Side-chain edits in a minibinder against Brenneria FlgN

A lone tryptophan marks one end of a long, mostly helical binding site on the flagella synthesis protein FlgN from Brenneria. The site mixes leucines with polar and charged residues, and a 63-residue minibinder lay along it, making most of its contacts through its first helix. All structures and outcomes here were computed by structure prediction, and none was measured in an assay.

Target sequence (possibly one domain of the protein): MTIKAVLQKMLGLLQQLQETLEQEELELSARVVNSALLQRVTENKSEQLTTLRYFDNQRQKLEQQNNLIAPYAEQSDLHTLWSDIQALTQALSQNNHRNALLLRQHMKYTNETLELLRTKSNNSLYGPDGHSSNKFGR

Starting binder sequence: DDDDDLSEDEEEEAAEKLQRQLKRFERNGQRPNIQFVLKVIKSSGGIDEDLLEELEEELEEVE

Predicted complex (target, then binder):
């Protein structure tokens, strides 16, 4: 497999990862989070990253065998592919950061919901004062 | 009216399950992408260190 073909595979995988992060953003932007879809997103990311690591390892082997080094300045087609990979990697980092912020908002909302439900449950039971009607004559 | 303690218990259990699922998603779904992105950036040899520091700061939680 040529280094050009490896770079093309890496770029295609980064584009698939971009689509997966866009799906994640859509789900995290909804009022109600679908946890099953987030699990699917996690599985897709894991698969894409495992494959991407495989091709990055192959890229490094081919660099050594062909005396090449990123950013491949002496071969314009390789340099263009690598520049596209770097640009897309930076865009993915920004998208992932945005998704992390959206996730944190959902976690905060969920925590606040739990606090409300636990407070409402205690009041509904008249909790620690379950016998307070007897204590003060009701 | 249909308000009873079982309905509220079911809501609390669902929220606790969602909380656990979101924490699991944060741990498993967020961190691996960032680590790979940082590895690719570092491997390029052409990314300046200020950009890498900025990306690492974005990985640190605001909390």
């Amino acid at each position: 497999m040529t280094i050009k073909a490896v770079l093309q595979k890496m770029l295609g995988l980064l584009q698939q990862l971009q689509e997966t992060l866009e799906q994640e953003e859509l789900e995290l932007s909804a009022r109600v989070v679908n946890s099953a879809l987030l699990q699917r997103v996690t599985e897709n990311k894991s698969e894409q990253l495992t494959t991407l690591r495989y091709f990055d390892n192959q890229r490094q082997k081919l660099e050594q065998q062909n005396n090449l080094i990123a950013p491949y300045a002496e071969q314009s087609d390789l340099h263009t592919l690598w520049s596209d990979i770097q640009a897309l990697t930076q865009a993915l980092s920004q998208n992932n950061h945005r998704n992390a912020l959206l996730l944190r908002q959902h976690m905060k909302y969920t925590n606040e919901t739990l606090e409300l439900l636990r407070t409402k449950s205690n009041n509904s039971l008249y909790g620690p004062d379950g016998h307070s009607s007897n204590k003060f004559g009701r | 009216d249909d308000d009873d303690d079982l309905s509220e218990d079911e809501e609390e259990e669902a929220a606790e399950k969602l909380q656990r699922q979101l924490k699991r998603f944060e741990r498993n779904g967020q961190r691996p992408n960032i680590q790979f992105v940082l590895k690719v950036i570092k491997s390029s040899g052409g990314i300046d260190e200020d950009l890498l520091e900025e990306l690492e700061e974005e990985l640190e939680e605001v909390e």

Each design was made from, and compared with, the working design, meaning the best so far. Edit positions refer to the binder.

Design 1 combined L to E at position 22 with N to D at position 28. Binder L22 had packed against target L103, H106 and M107, while N28 only grazed target T42. Predicted binding was essentially unchanged, and the edits were not kept. E22 lost target L103 but retained H106 and M107 and hydrogen-bonded to T110, which may have compensated. D28 stayed peripheral, and binder Q21 lost its hydrogen bond to target S35.

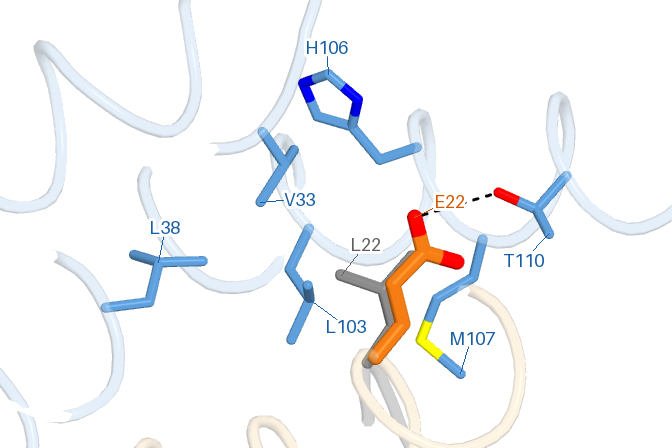
L to E at position 22 near target L103, H106, M107 and T110, with the old side chain gray, the new one orange and target residues blue. The close-ups each come from a single predicted structure, whose polar contacts are dashed; the text goes by what most predictions agree on, which may be fewer bonds.

Design 2 made the edit E to K at position 16, where the glutamate had packed on target L114 and formed a salt bridge with R118. The calculation showed no clear preference. Lysine kept the L114 contact without the bridge, suggesting that this charge pair contributed little.

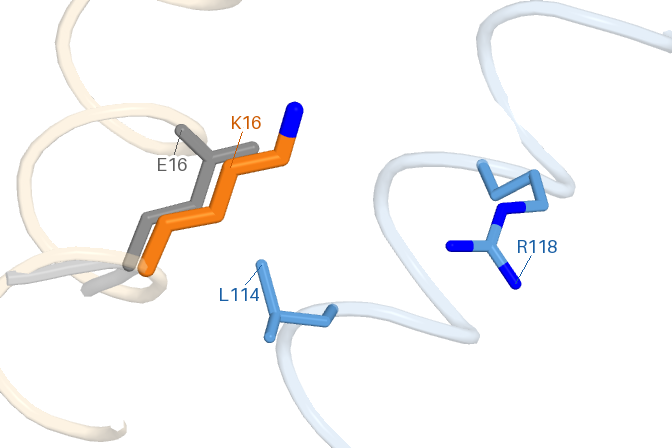
E to K at position 16, with target L114 and R118.

Design 3 replaced the same partner of target L114 and R118, this time with E to F at position 16. Predicted binding stayed about level. The ring only brushed L114, so its extra hydrophobic surface apparently found little to cover.

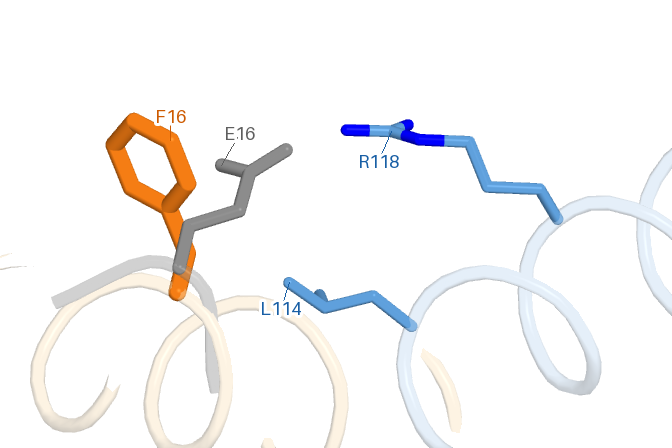
E to F at position 16 beside target L114 and R118.

Design 4 paired E to D at position 16 with Q to S at position 19. Both original residues touched target L114, with E16 also bridging to R118 and Q19 hydrogen-bonding to N111. The design was expected to bind about as well as the working design. D16 kept only L114, and S19 kept only the N111 bond. Elsewhere, binder E8 gained a salt bridge to target K120 and binder E12 packed on target R118, perhaps offsetting the losses.

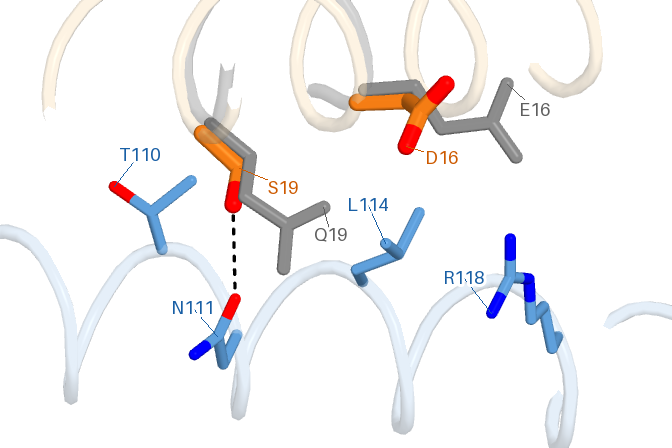
Q to S at position 19 and E to D at position 16, with target T110, N111, L114 and R118.

In design 5, the edit was L to M at position 22, the residue resting on target L103, H106 and M107. It was disfavored by the calculation. No reliable bound arrangement emerged, so new contacts could not be assigned. Since glutamate had been tolerated in design 1, hydrophobicity alone seemed not to be what this position required.

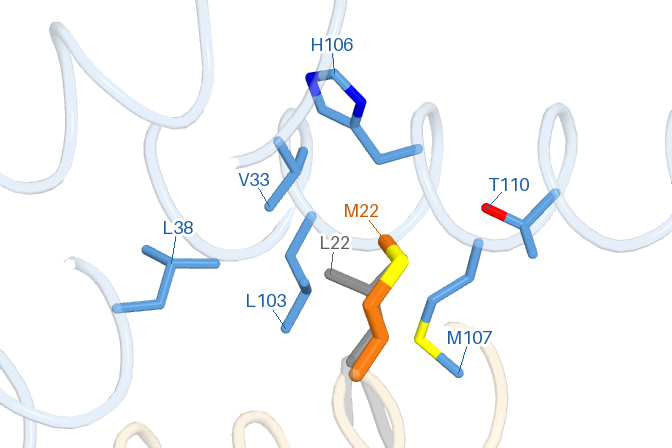
L to M at position 22 among target L103, H106, M107 and T110.

Design 6 carried E to K at position 8, E to D at position 11, I to L at position 34 and K to M at position 39. E8 had grazed target K120 and S121, E11 had packed on L117, I34 had brushed N96, and K39 had formed a salt bridge with D56. Predicted binding hardly moved. K8 made no consistent contact, D11 and L34 kept their predecessors' partners, and M39 only skimmed target R53 and D56. Binder Q58's starting counterpart, E58, gained a hydrogen bond to target H97. The D56 bridge appeared dispensable in this combination.

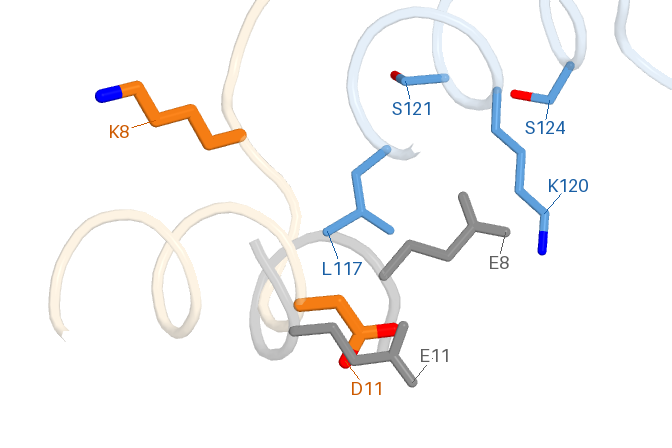
E to D at position 11 and E to K at position 8, with target L117, K120, S121 and S124.

Design 7 introduced E to M at position 8, E to K at position 16, F to G at position 25 and E to V at position 58. E8 had lain loosely by target K120 and S121, E16 had met L114 and R118, and E58 had packed on H97. F25 had contacted target E24, L38, V41, T42 and L103. The result was expected to be a weaker binder, and its placement was uncertain. Glycine removes side-chain packing and tends to destabilize helices, making it a plausible cause, but only the lysine edit had been tested alone.

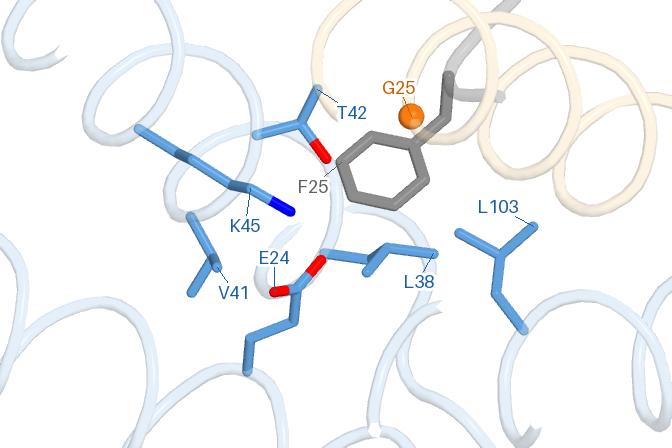
F to G at position 25, with target E24, L38, V41, T42, K45 and L103.

Design 8 joined E to L at position 8 with P to V at position 32. The old residues made only glancing contacts, E8 with target K120 and S121 and P32 with L49. Predicted binding was unchanged. L8 now packed on target K120 and V32 on L49, but these closer contacts evidently added little.

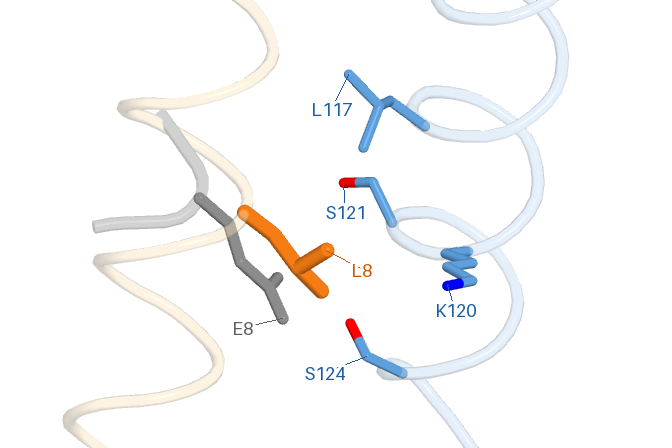
E to L at position 8 near target L117, K120, S121 and S124.

Design 9 tested D to P at position 5, which had no regular contact with the target. The calculation rated it about equal to the working design. Proline also stayed clear of the target, and its rigid backbone was probably tolerable so near the start of the helix.

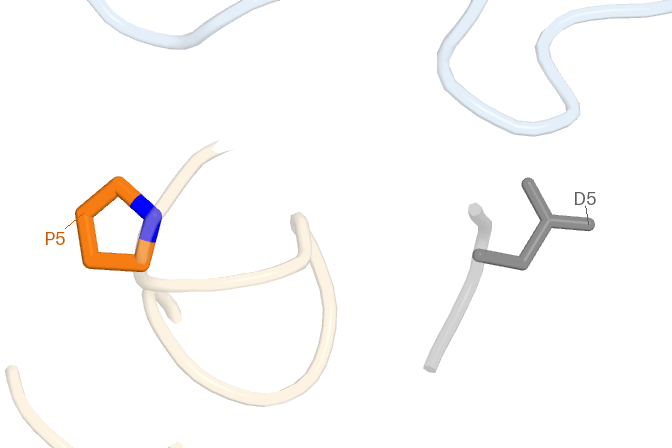
D to P at position 5, with the old binder laid onto the new pose and no target residue close enough to draw.

Design 10 made the edit L to V at position 22, again replacing the leucine against target L103, H106 and M107. Predicted binding was greatly reduced, and the binder could not be placed with confidence. Valine is shorter than leucine, glutamate or methionine and branches next to the backbone, so it may have both fallen short of the target and suited the helix poorly.

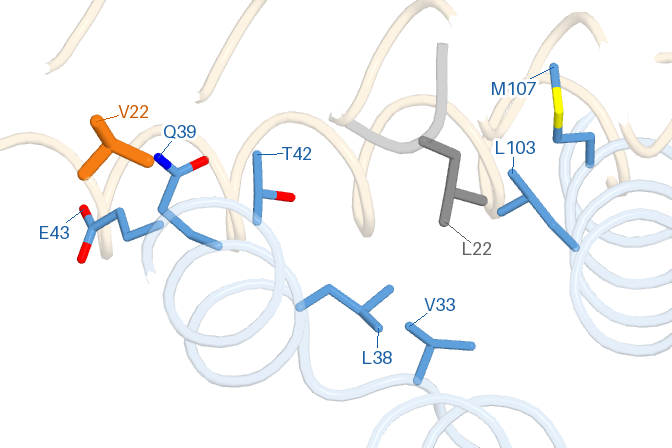
L to V at position 22, with the variant laid onto the earlier design's pose near target L38, T42, L103 and M107.

Design 11 combined D to Y at position 5, away from the interface, with L to M at position 22, where leucine met target L103, H106 and M107. This pair was disfavored by the calculation and gave no dependable pose. Methionine alone had done the same, so it was the likelier cause.

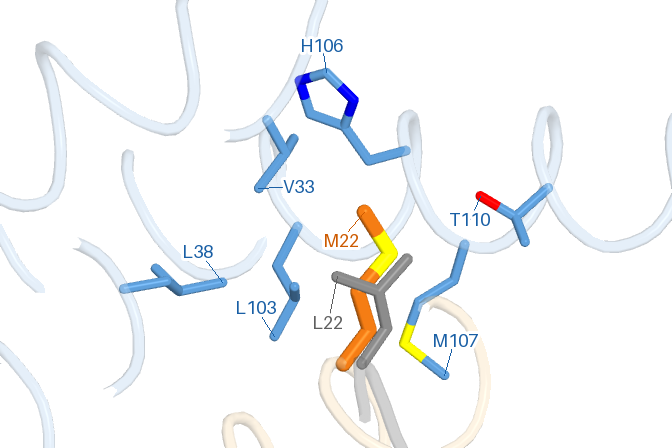
L to M at position 22, with target V33, L38, L103, H106, M107 and T110.

Design 12 comprised E to I at position 16, Q to E at position 30, P to F at position 32 and I to D at position 34. E16 had contacted target L114 and R118, Q30 had hydrogen-bonded to E24 and packed on A100, and P32 and I34 had lightly touched L49 and N96, respectively. Predicted binding was reduced, leaving the contacts unresolved. A carboxylate at position 30 could have repelled target E24, although no single edit could be blamed.

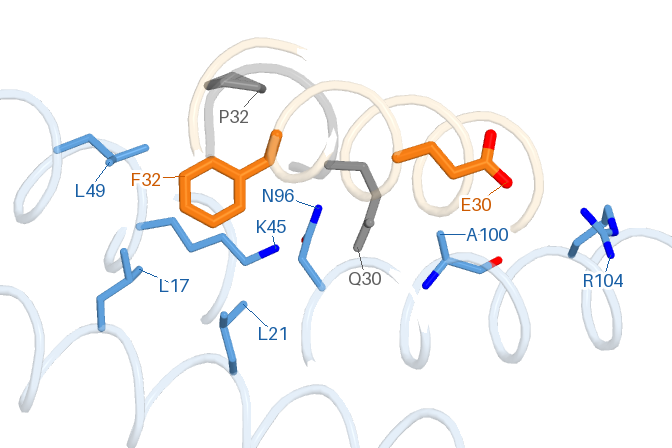
P to F at position 32 and Q to E at position 30, with the variant laid onto the earlier design's pose near target K45, L49, N96 and A100.

Design 13 paired Q to M at position 19 with K to R at position 39. Q19 had hydrogen-bonded to target N111 and packed on L114, and K39 had bridged to D56. Predicted binding was improved, and this became the working design with both edits. M19 lay across target M107, T110 and N111, whereas R39 had no stable partner. The flexible, nonpolar methionine may have covered this surface better than glutamine, though neither edit was isolated.

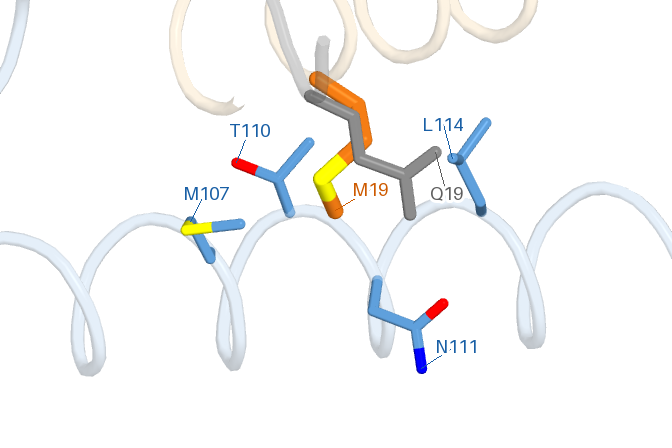
Q to M at position 19, with target M107, T110, N111 and L114.

Design 14 made the edit F to N at position 25, where the ring now packed on target E24, L38 and L103. It was expected to be a much stronger binder and became the working design. N25 hydrogen-bonded to target E24 and T42 while packing on T42 and L103, and the binder shifted. Binder L18 moved from target T110 to V33, binder Q21 packed on target Q39, and binder Q30 hydrogen-bonded to target N96. The backbone bond from binder G29 to target K45 and the packing of binder S44 on target W82 were lost. The ring may have been too bulky for this partly polar spot, keeping the helix from settling.

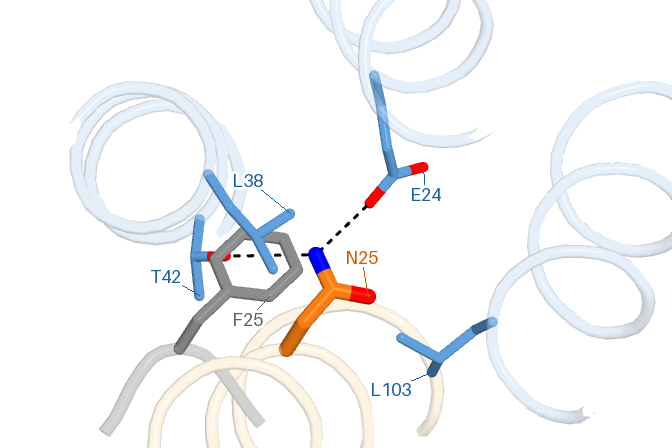
F to N at position 25, with the old binder laid onto the new pose beside target E24, L38, T42 and L103.

Design 15 tested N to L at position 25, replacing the residue bonded to target E24 and T42. Predicted binding was about the same, and asparagine was retained. Leucine packed on target E24, L28, T42 and L103. Binder Q21 traded target Q39 for hydrogen bonds and packing with S35, and binder N33 lost a hydrogen bond to target N96. Because leucine resembles asparagine in size but has no side-chain hydrogen bonds, the earlier gain probably owed more to size than to polarity.

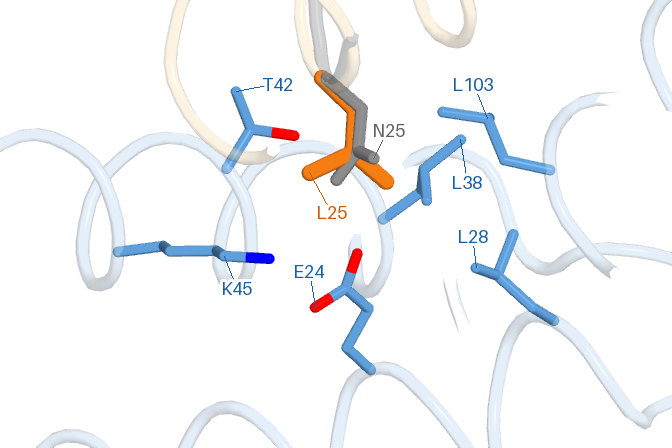
N to L at position 25, with target E24, L28, T42 and L103.

In design 16, the edit was N to R at position 28, which had only skimmed target T42 and S46. The calculation was indifferent to it. Arginine made the same faint contacts, consistent with an exposed position, and binder N33 again lost its bond to target N96.

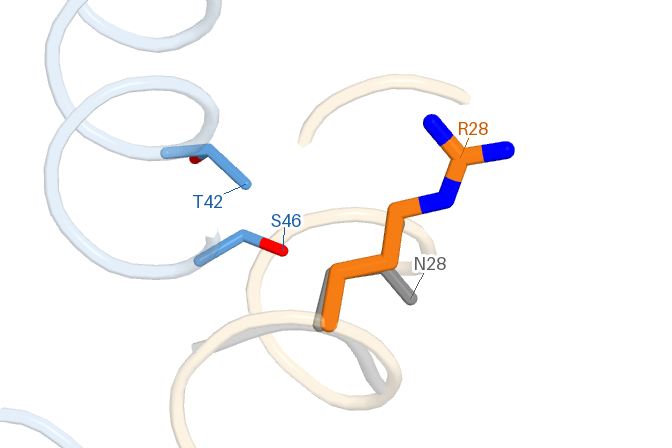
N to R at position 28 near target T42 and S46.

Design 17 combined V to I at position 40 with L to F at position 51. V40 had packed on target W82, Q86 and T89, while L51 by now had no consistent contact. Predicted binding was unchanged, and neither edit was adopted. I40 kept target W82 and T89 but lost Q86, F51 grazed S93, and binder F36 lost target M10. The added bulk seemed to bring no net gain in packing.

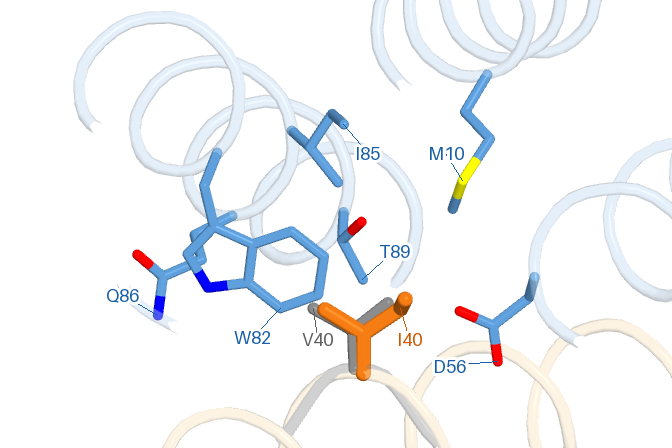
V to I at position 40, with target M10, W82, Q86 and T89.

Design 18 carried E to I at position 12, N to M at position 33, L to F at position 51 and E to Q at position 58. E12 had bridged to target R118, N33 had packed on K45, L49 and N96 and hydrogen-bonded to N96, L51 had no steady partner, and E58 had hydrogen-bonded to H97. The design was favored by the calculation, and all these edits were kept. M33 reached target L17, L49 and L92 while still touching N96. I12 packed on target L117, F51 on Q90 and Q58 on H97. Methionine filling a leucine-lined patch was a plausible source of the gain, but the edits could not be separated.

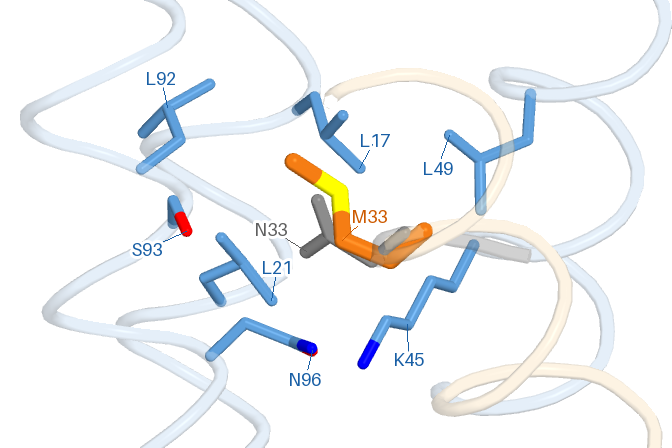
N to M at position 33, with target L17, K45, L49, L92 and N96.

Design 18 was the best overall. It included the edits from designs 13 and 14, had a confidently modelled interface, and was expected to be a far stronger binder than the starting design. In this model, binder R39 formed a salt bridge with target D56 and a hydrogen bond with N57, despite lying near the like charge of R53.

Final binder sequence: DDDDDLSEDEEIEAAEKLMRQLKRNERNGQRPMIQFVLRVIKSSGGIDEDFLEELEEQLEEVE

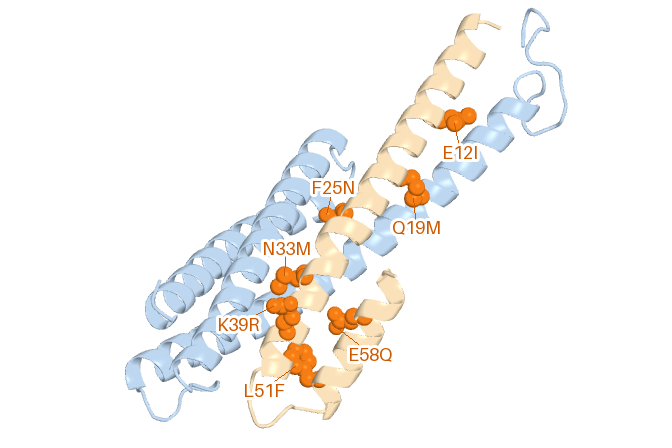
The whole final complex, with the target pale blue, the binder pale orange and side chains that differ from the start as orange spheres.

The predictions favored a long helix with well-fitted side chains at its center. At binder position 22, against target L103, H106 and M107, they supported keeping leucine and avoiding methionine and especially valine, while glutamate was tolerated in a paired edit. At position 25, facing target E24, T42 and L103, they preferred a medium-sized residue, asparagine or leucine, to phenylalanine. Methionine was favored at position 19, over target M107 and T110, and at position 33, among target L17, L49 and L92, though each only alongside other edits. Binder F36, on target M10, L14 and L52, and binder V40, on target W82, extended the modelled nonpolar contact. Glycine at position 25 and glutamate at position 30 warranted caution, having appeared only in disfavored combinations. Substitutions at binder positions 5, 8, 16 and 28 offered no clear predicted benefit, and the salt bridges to target R118 appeared to matter less than shape in the middle of the site.